# Nanobody mutants against an Acidimicrobiales transcriptional regulator

The target was a transcriptional regulator from Acidimicrobiales, possibly a single domain of it.

Target sequence: MTLPTVLMSVRSPHVERLLSGEKTVELRRRRWRVPDGSSVLLYGSRKERAIVGSLVVKATTDGSPTAIWNAHGRASGLTRSEFRRYFDGAENAVAIEVCDVRSLEDPLTLDELRRRNPRFHVPQSYRFVPPDELAIVLNGERAQLLP

Starting nanobody (the binder), numbered sequentially rather than by an antibody scheme: QVQLVESGGGLVQAGGSLRLSCAASGRTSSINEMGWFRQAQGKEREFVATITLSGSRKYYTNSVKGRFTISRDDATNTVYLQMNSLKPEDTAIYYCAANVDRSSLLLNERSPGVYWGQGTQVTVSS

Co-folded model of the target and the binder:
Amino acid sequence: MTLPTVLMSVRSPHVERLLSGEKTVELRRRRWRVPDGSSVLLYGSRKERAIVGSLVVKATTDGSPTAIWNAHGRASGLTRSEFRRYFDGAENAVAIEVCDVRSLEDPLTLDELRRRNPRFHVPQSYRFVPPDELAIVLNGERAQLLP
Amino acid sequence: QVQLVESGGGLVQAGGSLRLSCAASGRTSSINEMGWFRQAQGKEREFVATITLSGSRKYYTNSVKGRFTISRDDATNTVYLQMNSLKPEDTAIYYCAANVDRSSLLLNERSPGVYWGQGTQVTVSS
């Protein structure tokens, strides 16, 4: 079986930092159930409102917010105060190390995504993308791809 | 089985241009994405650019965006990498790759459906 693809929502400025390579770790409060090696489509959720690129999950680490900050905080692109605000009240944090960052030449806007798939939805955090949806949204092909 | 043959590498002065070609043969109807990776001496292989089956989506690593252009000739299953404004840091062996795994449309070198060429050397002198 092949590794899944996920669609992940990231807001500015974090999406730009991922694309530039300044940020190599994404931090989340929510449990991350995506296998290492999986492909990730990056959806810029604020200004971009588009798929802007992709990356690969290198490794995932769960722990307390303090442990995650000590191990991964500098690679996350967050200041200590930003981290403390984001994880205020949280008992768990997830560090998602990423690699193979790729910028899409022409971002795929939400309007175009919905034109191709009227039921397309943007996740609050992330969602799995089945292969036939990938074919429709990335290549503009209909769901002829699965026999 | 897919076979990939690269061509177009060589020695060029900084600021110059090269065009790499990669011709695919064999079971090419199964290819959904093709692209280029490179490996400089002493470094891990890194992604450079990919293009999807229809040629509608092109992805680049940040350091080559605006200088390199990937393109595809659908009739011949050939991809090209036009490399302009070359820098010494672009010196590497460039590998063509093809992905035949329909459940993953993004070329991922760890995916079991990826085929590789033998590589072509690009050397950029300062």

All structures and binding outcomes described here were computed, and none was measured.

## CDR2 and CDR3 near target N139 and L3

The mutation S to R at position 54, in the binder's CDR2, was predicted to be favorable for binding. The serine had only grazed target N139, whereas the longer arginine lay against it and formed a salt bridge with target E141. Binder R57 also gained a hydrogen bond to the backbone of target L138. Reaching the acidic side chain with a positive charge probably accounted for the gain, and this mutant became the working design.

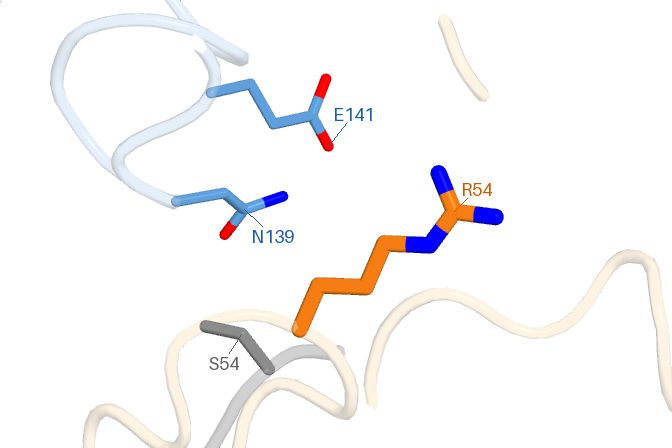
S to R at binder position 54 beside target N139 and E141, with the old side chain gray, the new one orange and target residues blue. Dashes in these pictures mark polar contacts in a single prediction; the description keeps to bonds found in a majority of the models.

S to G at position 104, in CDR3, pushed predicted binding sharply downward. The serine had lightly touched target L3, T5 and L134. The glycine kept no steady contact, and the binder adopted a different pose. Such slight contacts hardly explained the loss, though glycine's flexibility may have altered this version of the loop. The mutant was set aside.

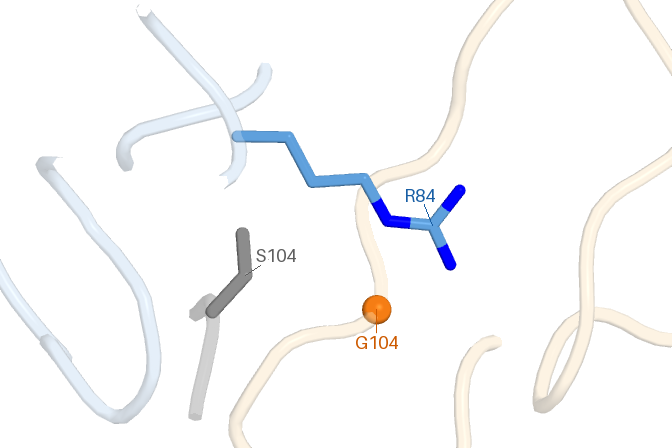
S to G at binder position 104, with the old binder laid onto the new pose and target R84 drawn.

Bearing G to D at position 55, in CDR2, the binder was predicted to bind much less strongly. The glycine had just brushed target N139, and the mutant could not be placed on the target with confidence. The loop may have needed glycine's backbone freedom, or lacked room for a charged side chain. G55 was retained.

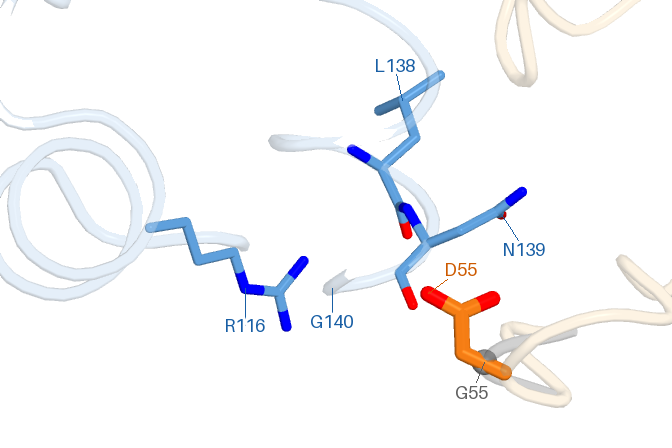
G to D at binder position 55, laid onto the earlier pose near target R116, L138, N139 and G140.

## CDR3 along target G37, R102 and P131

For the mutant with R to I at position 110, the computed result was a large loss relative to the working design. The arginine had rested against target G37 and V56, and with isoleucine no reliable binding mode emerged. A short, branched hydrocarbon apparently could not replace arginine's long, flexible chain and charged tip, so R110 stayed.

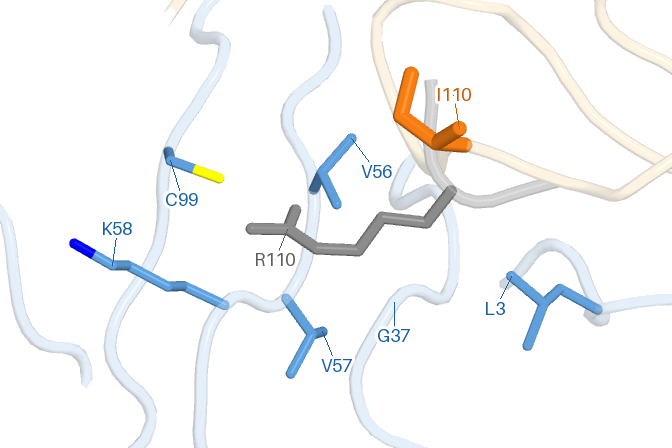
R to I at binder position 110, laid onto the earlier pose near target L3, G37, V56 and K58.

When S to D at position 103 was introduced into the working design, predicted binding declined steeply. Binder S103 had sat against target P131, and the mutant's placement was uncertain. A carboxylate is costly to strip of water, and the nonpolar proline ring would probably have offered little in return. The mutation was dropped.

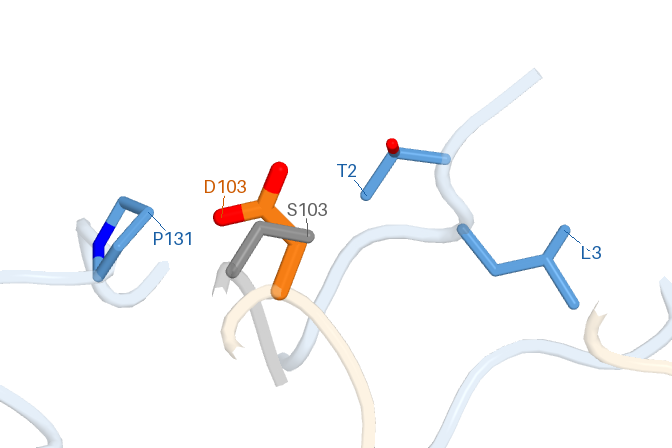
S to D at binder position 103, laid onto the earlier pose near target T2, L3 and P131.

Together, L to Q at position 107 and R to A at position 110 were expected to leave the binder holding the target far less tightly. Binder L107 had made a backbone hydrogen bond to target R102, and binder R110 had covered target G37 and V56. The double mutant had no dependable pose and was discarded. Losing the arginine might have sufficed, as the isoleucine mutant suggested, but the two effects could not be separated.

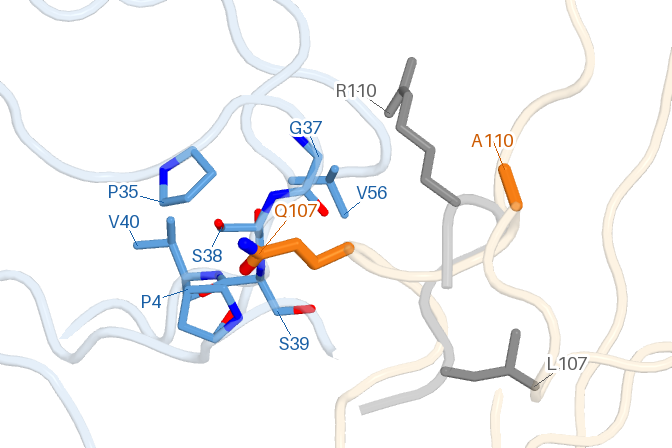
L to Q at binder position 107 and R to A at 110, laid onto the earlier pose near target P4, G37, S39 and V56.

S to G at position 103 had essentially no predicted effect on binding. Where the serine had leaned on target P131, the glycine made only glancing contact with target T2, P131 and L134. The serine side chain therefore seemed dispensable, and aspartate had more likely suffered from its added charge or size. The working design kept the serine.

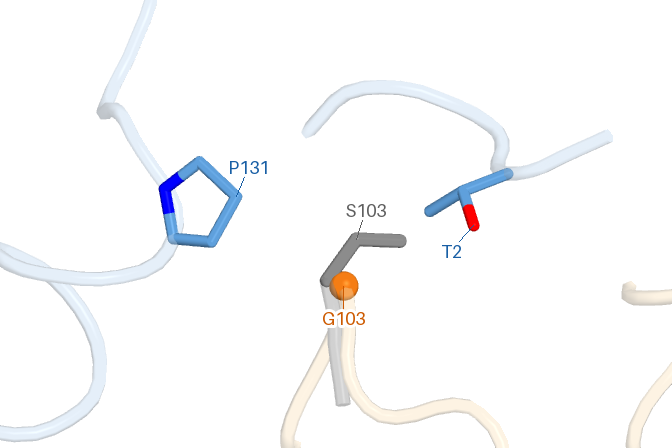
S to G at binder position 103, with target T2 and P131.

## The loop at target N139 and E141

R to D at position 54 moved computed binding downward. The aspartate only skimmed target N139 and G140, and the salt bridge to target E141 was gone. Binder F47 and N62 lost contact with target D100 and S20, respectively, and binder R57 lost its hydrogen bond to target L138, although binder L107 settled against target R102. The result supported a preference for positive charge near target E141, and the arginine was kept.

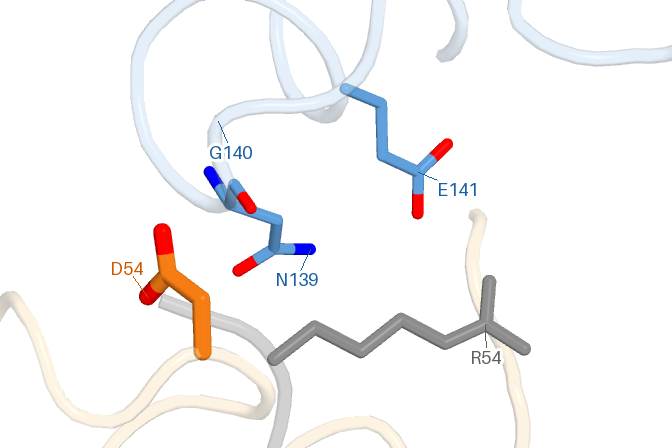
R to D at binder position 54, with target N139, G140 and E141.

With both R to I at position 54 and S to G at position 104, the binder was modelled as binding less strongly. The isoleucine still lay against target N139 but could form no salt bridge with target E141. The glycine gave up the serine's faint contacts, and binder F47 parted from target D100. Either mutation could have contributed, and neither was carried forward. The loss was milder than with G104 alone, which the contacts did not explain.

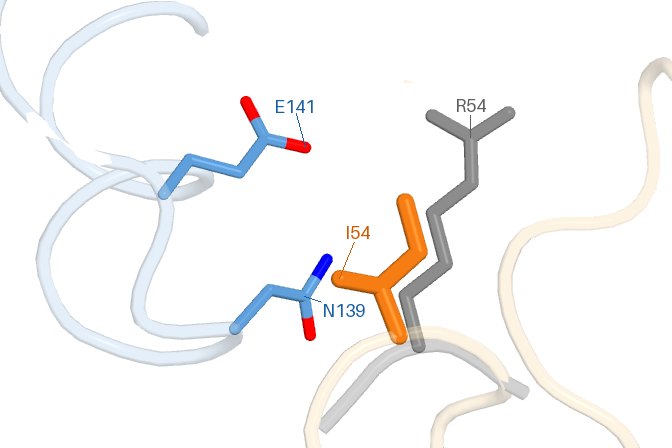
R to I at binder position 54, with target N139 and E141.

## CDR3 and the CDR2 strand

The mutant with S to I at position 111, in CDR3, showed a large predicted loss against the working design. The serine had made only marginal contact with target L3, yet the mutant could not be positioned reliably. That contact did little to explain the result, although a bulky, branched residue may have crowded the loop. S111 remained.

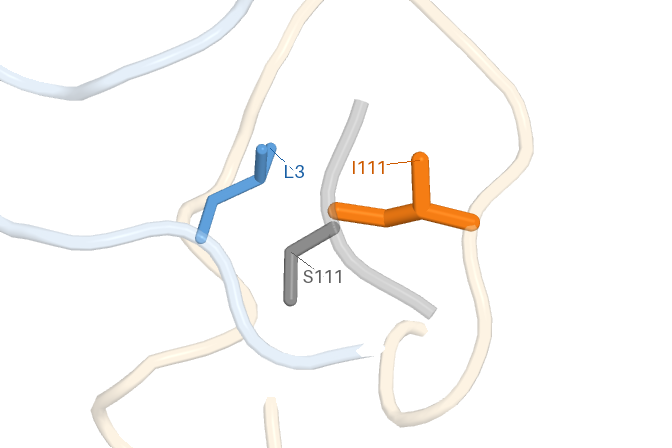
S to I at binder position 111, laid onto the earlier pose beside target L3.

When K to M at position 58 and D to Y at position 101 were introduced together, modelled binding fell sharply. Binder K58 had lain against target E105 and paired with it backbone to backbone, while binder D101 had scarcely reached target T2. No trustworthy pose was found. Methionine could in principle keep the backbone bond, so the cause may have been the lost positive charge near the glutamate, the bulky tyrosine in CDR3, or both. The pair was rejected.

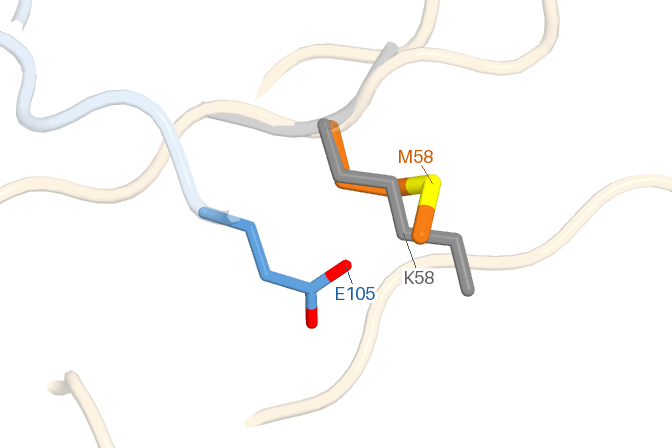
K to M at binder position 58, laid onto the earlier pose beside target E105.

S to L at position 29, combined with R to S at position 57, was expected to leave binding much weaker. Binder S29, in CDR1, had no steady contact with the target. Binder R57 had lain across target L104, L108 and L138 and made hydrogen bonds to target N139 and the L138 backbone, despite the like charge of target R116 nearby. The mutant had no well-defined pose and was not kept. Shortening the arginine was the likelier cause, though it was not tested alone.

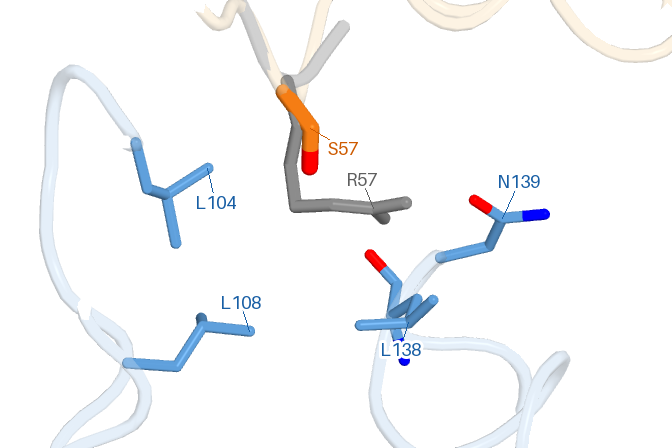
R to S at binder position 57, laid onto the earlier pose near target L104, L108, L138 and N139.

The pairing of L to Q at position 105 with R to W at position 110 was predicted to be strongly unfavorable. Binder L105 had made hydrophobic contact with helical target residues L134 and A135, and binder R110 had rested on target G37 and V56. The mutant's placement was unresolved. A polar amide would plausibly suit that helix poorly, but the simultaneous loss of R110 prevented assigning a cause. Both original residues stayed.

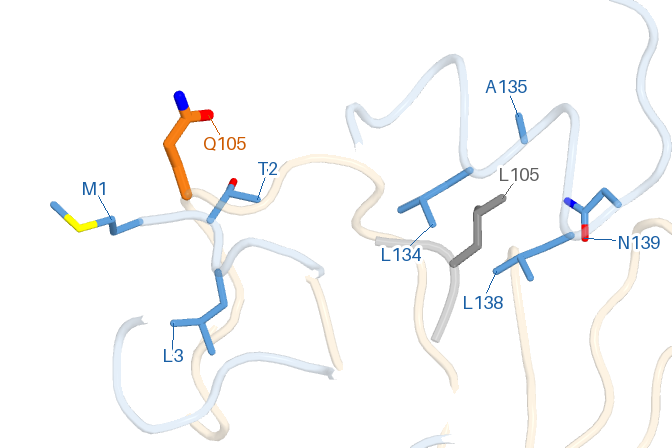
L to Q at binder position 105, laid onto the earlier pose near target L3, L134, A135 and L138.

L to E at position 107 drove predicted binding far downward. The leucine had hydrogen-bonded to target R102 through its backbone, and the glutamate mutant yielded no credible pose. Because glutamate has the same backbone, that bond did not explain the loss. The leucine may have supported the loop through nonpolar packing, which would also fit the earlier glutamine-containing mutant. It was retained.

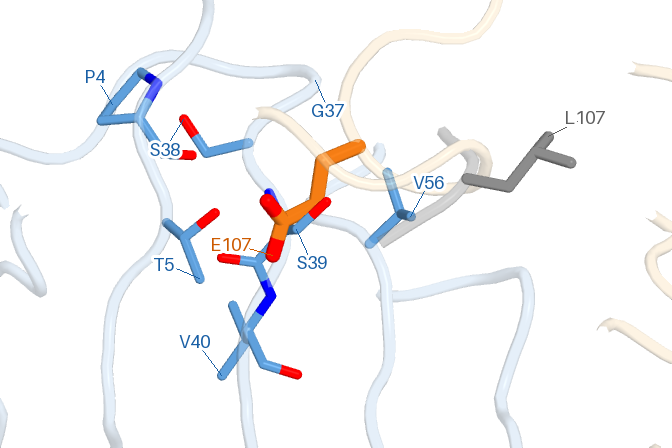
L to E at binder position 107, laid onto the earlier pose near target P4, T5, S39 and V56.

## The strands around target L41 and the helix at P131

Carrying Y to W at position 59, in CDR2, the binder was predicted to bind more strongly. The tyrosine had lain on target G53, R102 and L104, and the tryptophan kept these contacts while extending to target L41 and S54. Binder R57 gained a salt bridge with target E112 and lost its hydrogen bond to the target L138 backbone, and binder S103 came against target T2. The larger ring probably covered this partly hydrophobic surface more fully. This mutant became the working design.

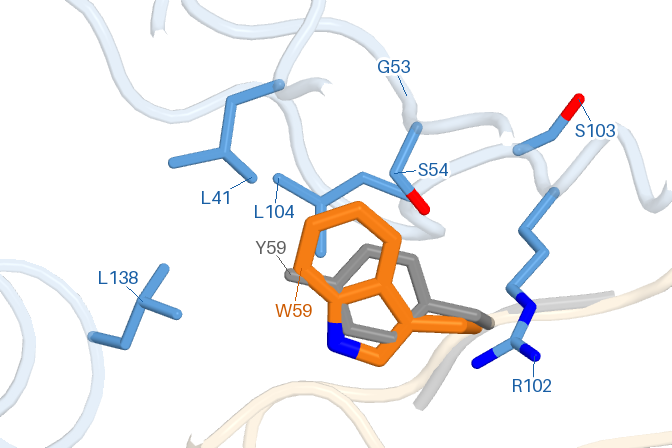
Y to W at binder position 59, with target L41, G53, S54, R102 and L104.

For the mutant with R to G at position 102 and S to G at position 104, the computed result was a gain over the working design, and both mutations were kept. Binder R102 had only brushed target P131, D132, A135 and E141, and binder S104 had grazed target L3. Each glycine lightly touched target T2. Binder R57 recovered its hydrogen bond to the target L138 backbone, and binder N62 met target L19. Binder S103 lost its packing against target T2 and P131, as did binder L106 against target S39.

These contacts gave no clear explanation, though a more flexible CDR3 may have let the rest of the binder seat better. Since G104 had been unfavorable alone, its effect apparently depended on context, perhaps on G102 or W59.

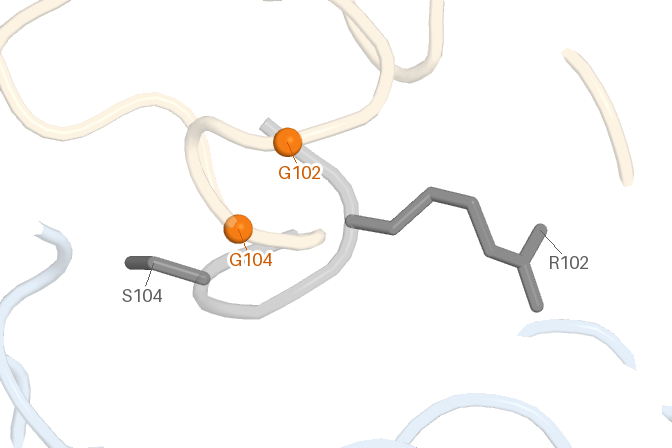
R to G at binder position 102 and S to G at 104, with the old binder laid onto the new pose and no target residue close enough to draw.

## The interface as a whole

The best design overall differed from the start at binder R54, W59, G102 and G104. It was predicted to bind far better than the starting nanobody, with a confidently modelled interface.

Final sequence: QVQLVESGGGLVQAGGSLRLSCAASGRTSSINEMGWFRQAQGKEREFVATITLRGSRKWYTNSVKGRFTISRDDATNTVYLQMNSLKPEDTAIYYCAANVDGSGLLLNERSPGVYWGQGTQVTVSS

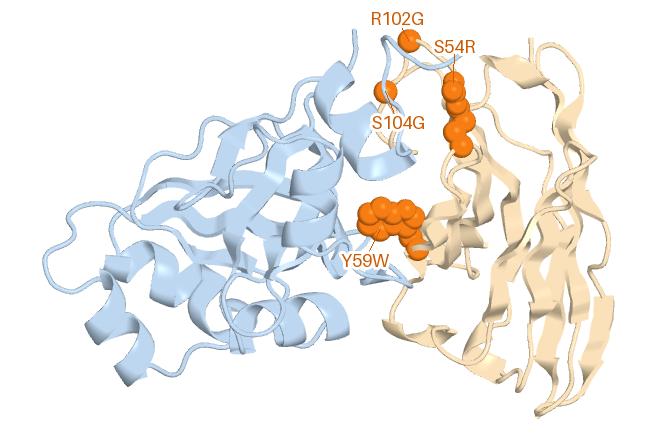
The whole final complex, with the target pale blue, the binder pale orange and side chains that differ from the start as orange spheres.

The predictions favored a CDR2 that combined long, basic side chains with a large aromatic ring. Binder R54 paired with target E141, while binder R57 lay over target L104 and L108 and reached target E112. Binder W59 covered the surface around target L41, G53 and L104. Beside it, binder K58 and Y60 formed backbone hydrogen bonds with target E105 and S103, respectively, and binder F47 rested on target D100 and R102.

In CDR3, the favored design placed binder L105 on target L134 and A135, and binder L106 on target L41 and L138. Binder N108 hydrogen-bonded to target G37 and S39. Single mutants supported keeping leucine at binder position 107 and arginine at 110, whereas the case for binder R57, K58 and L105 rested on contacts and double mutants.

Small residues were favored at binder positions 55, 103 and 111, even where they made little contact. Glycine at 104 was favored only alongside glycine at 102 in the W59 design. The predictions argued against acidic side chains at binder positions 54, 55, 103 and 107, and against isoleucine at 110 or 111.